The target was a nucleotidyltransferase from Oscillospiraceae.

Target sequence: MSVYTTNEIADKVRPIAEAYGIDKVYLFGSYARGEATENSDIDFYVEFSKPLGLRYCSFFSDIEESVGKSVDIITKDGLYNPVTLSMNEPLIKRILEERKCIYE

Starting nanobody, numbered sequentially along the chain: QVQLQESGGGLVQPGGSLRLSCAASGDISYIKFVGWYRQAPGHQRELVAVKDSDGDTEYTESVKGRFTISRDNARKMVYLQMNSLKPEDTAVYYCNALRLFPGPREGDKSRYWGQGTQVTVSS

Predicted starting complex, target first:
């Protein structure tokens, strides 16, 4: 398995983000830190302009297929959910510290 | 962490029925979607059915009217009722759970899979 550059990931993600009406896509984690290995997941944080509903599952799968690697995707609604916000604080801090915008 | 274990697969004749079960354990509090995917040899894993926490469902076109996803929160179970089975339904079926955030710990993930259960529909 290869280690993608940020630009390669951005190119793969762009048509999918456009098709689903995504507002912003950020990398975080090892790819954003420049520490990825061939076995690293690609970690995304995404913001929607309108809810995807059940299409979110298709969006997730389309991203996985496009990059051909294990991915994780975190949404703004999930990250900032008031019920779980205190549990999310370490993740929020990590994303804000590391994130690189790859689609806007 | 979420752990998922499928059961209920097997060999069945065309037109038959099976009910798949998926037992969930661990930290299930934040699961937004539960679902069933399947993978036949030489094919990509495909979505079969999904149910969100509000109760809305979606099915791939080839199974609409034949398959029903359901969830029992008290028992921490997800089911797939499969009726009118066809040879093209032959695949390994995977239970899937998707959280909107992975959790605070290193190694936490949004998406969790079971180990799979084989469904074979043969004449």
């Amino acid at each position: 398995m290869s280690v993608y550059t940020t630009n390669e990931i951005a190119d793969k993600v762009r048509p999918i983000a456009e098709a689903y009406g995504i507002d912003k896509v950020y990398l975080f984690g090892s790819y954003a830190r420049g520490e990825a290995t061939e076995n690293s997941d690609i970690d995304f944080y995404v913001e929607f302009s309108k809810p995807l509903g059940l299409r979110y599952c298709s969006f997730f799968s389309d991203i996985e297929e496009s990059v051909g690697k294990s991915v994780d995707i975190i949404t703004k609604d999930g990250l900032y959910n008031p019920v779980t916000l205190s549990m999310n604080e370490p993740l929020i801090k990590r994303i804000l510290e590391e994130r690189k915008c790859i689609y806007e | 962490q979420v752990q998922l274990q499928e059961s209920g697969g097997g060999l069945v004749q065309p037109g038959g029925s099976l009910r798949l079960s998926c037992a969930a354990s661990g930290d299930i509090s934040y699961i937004k979607f539960v679902g069933w995917y399947r993978q036949a040899p030489g094919h990509q894993r495909e979505l079969v059915a999904v149910k969100d926490s509000d109760g809305d469902t979606e099915y791939t076109e080839s199974v609409k009217g034949r398959f029903t996803i359901s969830r029992d929160n008290a028992r921490k179970m997800v089911y797939l009722q499969m009726n009118s089975l066809k040879p093209e339904d032959t695949a390994v079926y995977y239970c899937n759970a998707l959280r909107l955030f992975p959790g605070p710990r290193e190694g936490d993930k949004s998406r969790y899979w079971g180990q799979g259960t084989q469904v074979t529909v043969s004449s």

All structures and outcomes described here were computed rather than measured, and real binding may differ.

The first step combined K109R and R111D in the binder's CDR3, and was predicted to destabilize the complex greatly. Originally, K109 formed a salt bridge with target D41, while R111 lay against target F60, hydrogen-bonded to S61 and paired with E64. The variant could not be placed reliably on the target. Putting an aspartate near E64 was the more obvious chemical liability, although the mutations were not separated. The starting design remained the current lead.

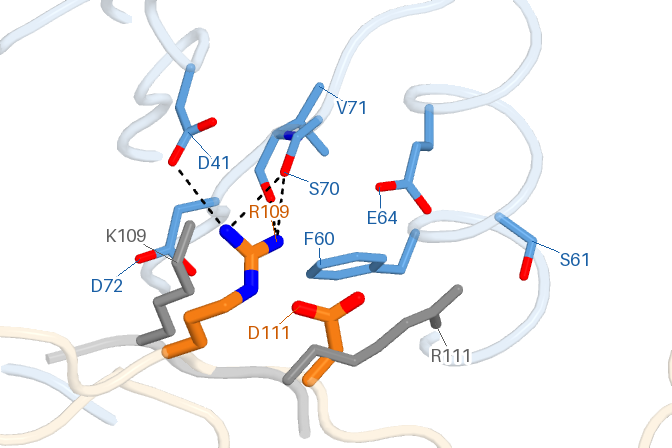
K109R and R111D near target D41, F60, S61 and E64, with old side chains gray, new ones orange and target residues blue. Each close-up shows one of several predicted models, with close polar atoms joined by dashes; some don't hold up in repeat predictions, and the text doesn't count them.

The next variant, L100R with S110P, was predicted to bind worse. Binder L100 had only grazed target G78, whereas arginine reached Y56 and formed a salt bridge with D77. Binder S110, however, had hydrogen-bonded to target D72 and the I73 backbone. Proline, which has neither a hydroxyl nor an amide hydrogen, merely rested against target F60 and D72. The lost hydrogen bonds may have outweighed the new ion pair.

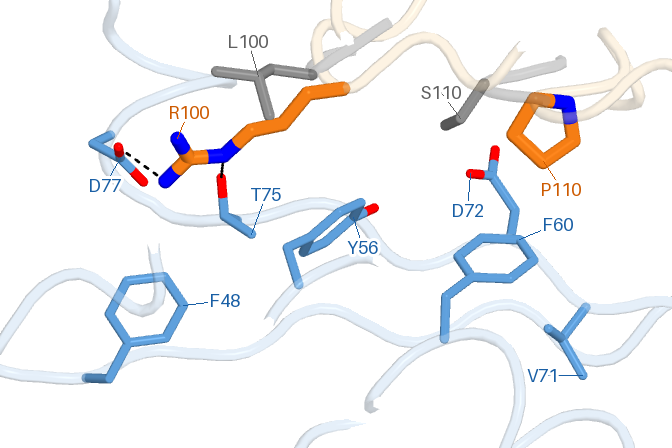
L100R and S110P with target Y56, F60, D72 and D77.

S110E alone was strongly disfavored by the calculation. No dependable binding arrangement emerged, so the glutamate's contacts were unknown. A longer, negatively charged side chain would plausibly repel target D72 and fit poorly where the small serine had made its hydrogen bonds.

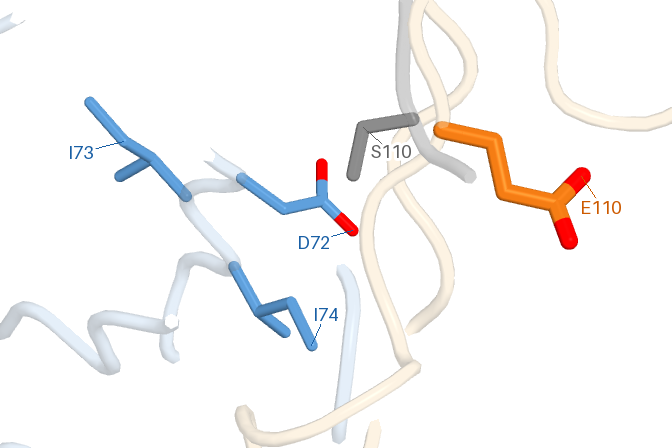
S110E, overlaid on the earlier design's pose, beside target D72, I73 and I74.

With L100D, predicted affinity increased. In place of leucine's marginal contact with target G78, the aspartate lay against Y56 and T75 and made hydrogen bonds with T75, including one between the two backbones. Binder L98, F101 and P104 gained contacts with target C57, G78 and M87, respectively, although F101 left T84. Because the new bonds involved the main chain, the benefit may have come from a better-seated loop more than from charge. This variant became the current lead.

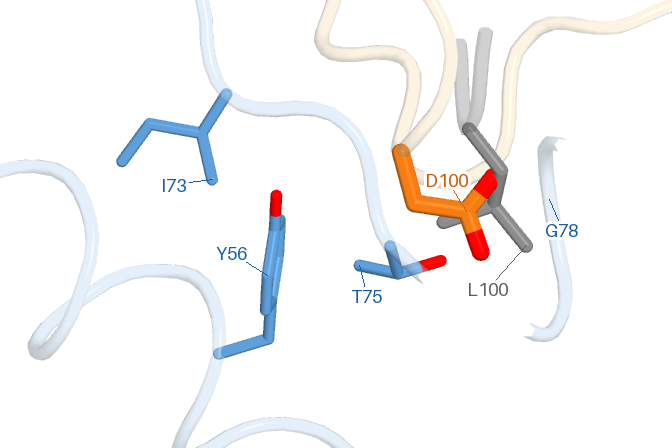
L100D with target Y56, I73, T75 and G78.

Introducing D100S and R111Y into that design made it far inferior by the score. The model gave no trustworthy placement, leaving the fate of the bonds to target T75 unclear. Tyrosine could not reproduce arginine's salt bridge with target E64, which offered one explanation, but either mutation could have contributed.

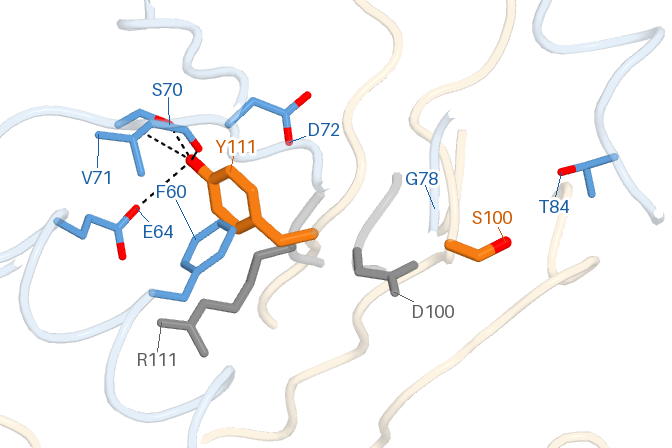
D100S and R111Y with target F60, E64, D72 and G78.

The single mutation L98W was predicted to destabilize the complex. Leucine had touched Y56, C57 and F60 along a target helix, whereas tryptophan reached only Y56. Binder D100 also lost its packing against target Y56 and T75 and its backbone-to-backbone bond, despite new contacts at binder F101 and P102. The bulky indole probably displaced the loop from its earlier seat.

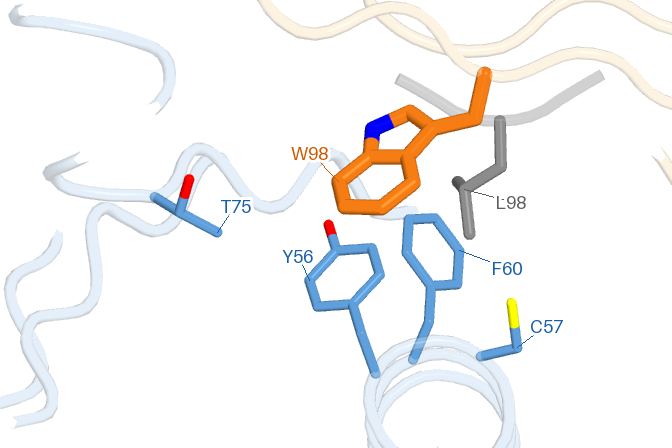
L98W beside target Y56, C57, F60 and T75.

In CDR1, Y30S left predicted affinity essentially unchanged. The tyrosine had rested on target T84 and M87, and serine made no persistent contact at all. That aromatic packing therefore appeared to contribute little. The current lead retained Y30.

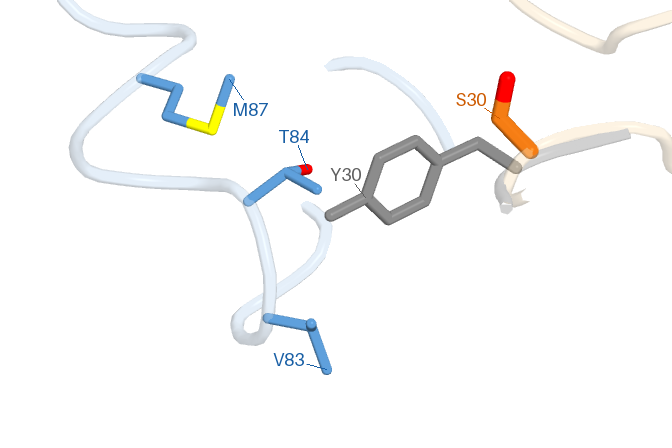
Y30S near target V83, T84 and M87.

Predicted affinity decreased when D100P was paired with P102R. Proline at binder position 100 preserved the backbone hydrogen bonds with target T75 but no longer touched Y56. Binder R102 kept the contact with target I74 and added salt bridges to D43 and D72, yet also came close to the positively charged target R94. That repulsion, or the altered loop geometry from moving a proline, may have cancelled the value of the new ion pairs.

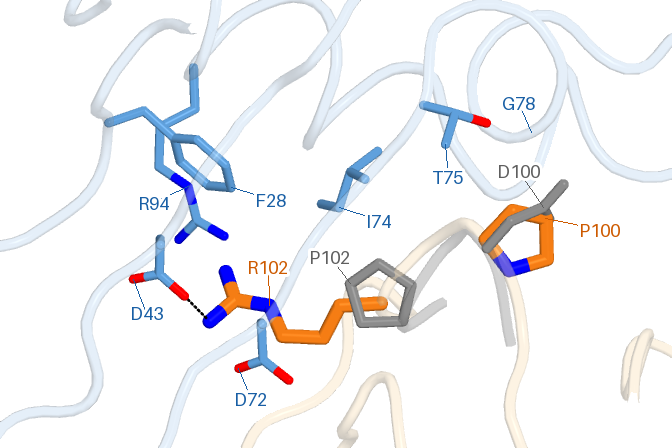
D100P and P102R with target D43, D72, I74, T75 and R94.

The calculation was indifferent to D52I in CDR2. Aspartate and isoleucine both leaned on target L54, so the more hydrophobic side chain found no additional partner. The mutation was not carried forward.

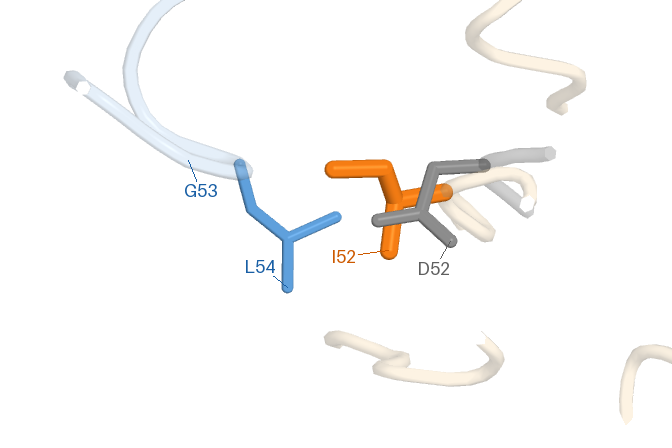
D52I beside target G53 and L54.

Together, L98K and F101W gave a design predicted to bind worse. Lysine hydrogen-bonded to target Y56 and still lay against Y56 and F60, but lost C57. Binder F101 had contacted target I74, G78, L79, N88 and L91, whereas tryptophan sat against T84, M87 and N88, with a hydrogen bond to N88. Binder D100 also lost packing against target Y56 and T75. The added polar bonds apparently did not repay the disrupted nonpolar contacts.

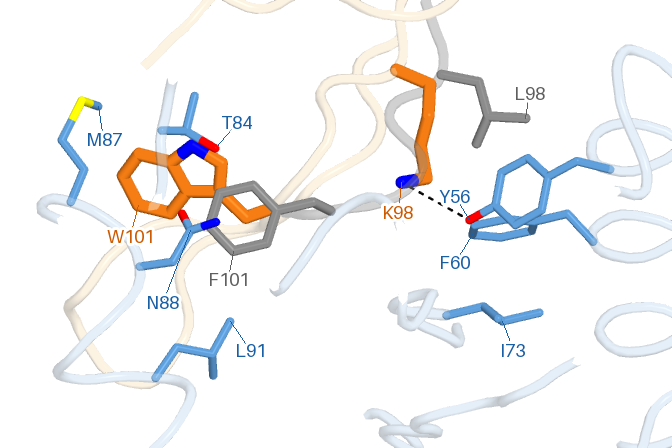
L98K and F101W with target Y56, F60, T84, M87 and N88.

L98N was disfavored by the calculation. Asparagine touched and hydrogen-bonded to target Y56 but gave up C57 and F60, and binder D100, F101 and S110 each lost a contact. New interactions, including those of binder Q44 with target E65, did not compensate. Considered alongside the tryptophan and lysine variants, this suggested that a medium-sized aliphatic residue suited this face of the helix.

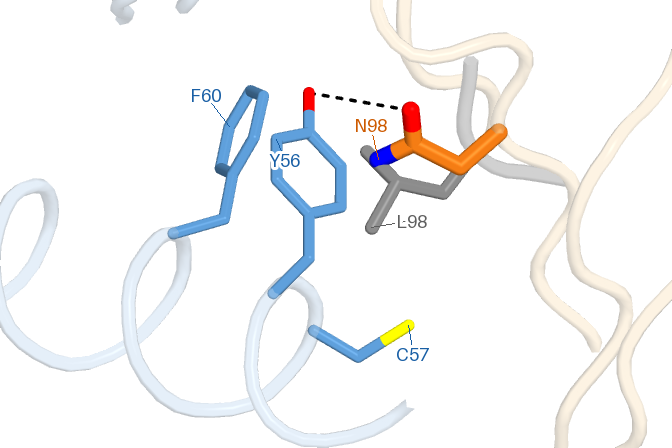
L98N beside target Y56, C57 and F60.

A step combining F33L and K109R was about level with the current lead by the score. Leucine kept the phenylalanine's contacts with target L54, Y56 and C57 but not G53, and binder L98 lost target C57. In the current lead, K109 only brushed target D41 and D72, whereas arginine formed salt bridges with both and hydrogen-bonded to the V71 backbone. A gain at one site may have offset a loss at the other, and the pair was not adopted.

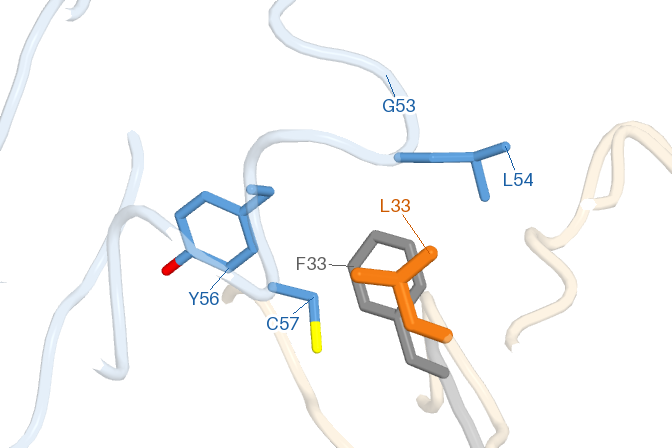
F33L with target G53, L54, Y56 and C57.

Predicted affinity decreased sharply with S110G and R111H. Glycine retained the backbone hydrogen bond to target D72 but lost serine's side-chain bonds to D72 and I73 and its contact with F60. Histidine stayed against target F60 and hydrogen-bonded to E64, S70 and the V71 backbone, without arginine's salt bridge or its bond to S61. Although binder R45 now paired with target E64, the substitute interactions seemed a poor replacement for those of serine and arginine.

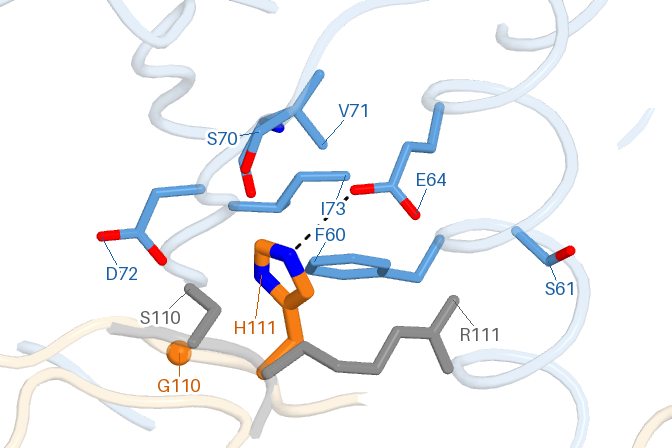
S110G and R111H with target F60, S61, E64, S70, D72 and I73.

The CDR2 mutation V50N was predicted to stabilize the complex. Valine had touched target L54, whereas asparagine lay against C57, about a turn along the same helix. No new hydrogen bond appeared, and this exchange of contacts did not clearly explain the gain. V50N joined L100D in the current lead.

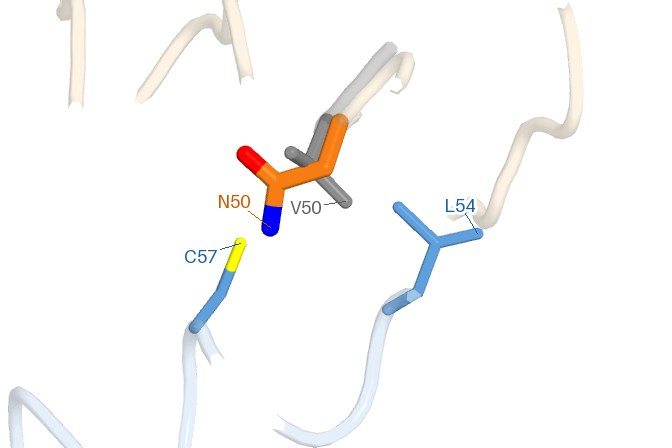
V50N beside target L54 and C57.

F33I with R111S was predicted to bind far worse. Isoleucine retained target L54, Y56 and C57 but lost G53, while serine kept only F60, forfeiting the bonds to S61 and E64. Binder N50 and E58 also lost their contacts with target C57 and L54, respectively. Since the earlier F33L variant had shown the same contacts at position 33 without an overall penalty, removal of R111 was the likelier cause, though a cost from isoleucine's branched shape could not be excluded.

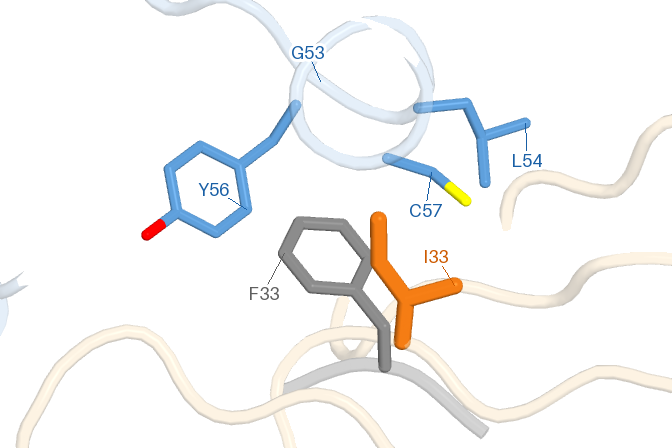
F33I with target G53, L54, Y56 and C57.

The combination of F101S and K109R was favored by the calculation. Of the phenylalanine's target partners I74, G78 and N88, serine kept only G78, but neighboring binder P102 gained L79, N88 and L91. Where lysine had paired with target D41 alone, arginine bridged D41 and D72 and hydrogen-bonded to the V71 backbone, as its broad guanidinium group allows. The smaller residue may have let P102 settle against the target while arginine secured the acidic patch, but neither mutation was tested alone. Both entered the current lead.

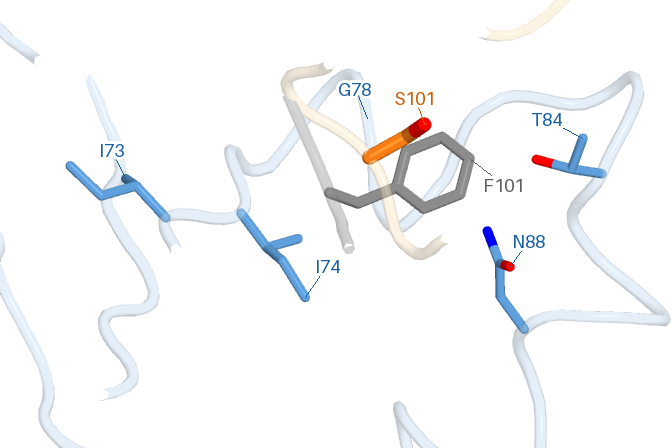
F101S near target I74, G78, T84 and N88.

R109Y with R111P was markedly inferior by the score. Tyrosine lay against target D72 without any of arginine's polar bonds, and proline made no lasting contact where R111 had engaged target F60, S61 and E64. Between them, binder S110 lost its contact with target F60 and its backbone bond to D72. Removing both positive charges while constraining the backbone probably loosened this whole segment, and the current lead was kept.

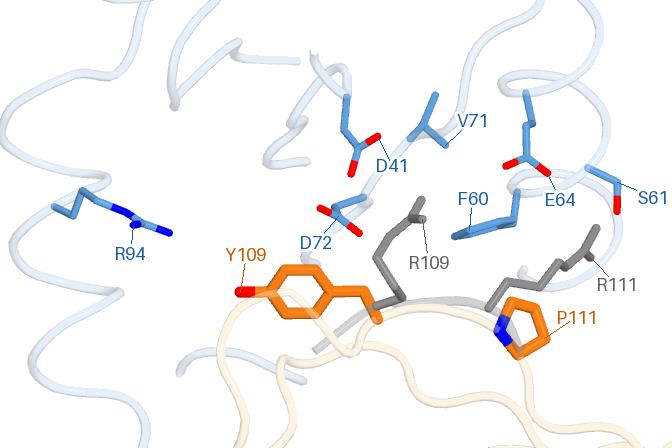
R109Y and R111P with target D41, F60, S61, E64 and D72.

The best design overall thus carried V50N, L100D, F101S and K109R. It was predicted to bind far better than the starting nanobody, and its interface was modelled with confidence.

Final sequence: QVQLQESGGGLVQPGGSLRLSCAASGDISYIKFVGWYRQAPGHQRELVANKDSDGDTEYTESVKGRFTISRDNARKMVYLQMNSLKPEDTAVYYCNALRDSPGPREGDRSRYWGQGTQVTVSS

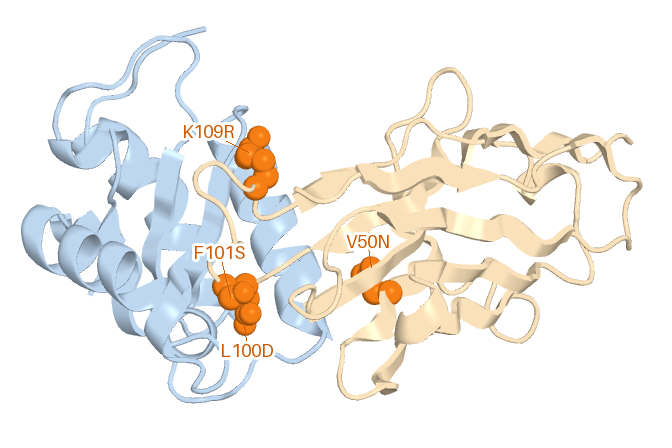
The whole final complex, with the target pale blue, the binder pale orange and the side chains that differ from the start as orange spheres.

Overall, the predictions favored an interface carried by the binder's CDR3. Arginine at 109 suited target D41 and D72, a small hydroxyl-bearing serine at 110 suited target D72 and I73, and arginine at 111 spanned target F60, S61 and E64. Earlier in the loop, the preferred residues were leucine at 98 against target Y56, C57 and F60, aspartate at 100 with its backbone bonded to target T75, and proline at 102 against target I74, L79, N88 and L91. Serine at 101 was favored in company with R109. Outside CDR3, binder F33 and N50 covered the helix around target C57, while positions 30 and 52 tolerated the substitutions tried.

The predictions argued against bulky or polar residues at binder position 98 and an acidic residue at 110, and also disfavored pairs that placed proline or glycine at 110. Every variant lacking R111 fared far worse, although each carried a second mutation. New salt bridges or hydrogen bonds were generally not favored when they came at the expense of these central contacts.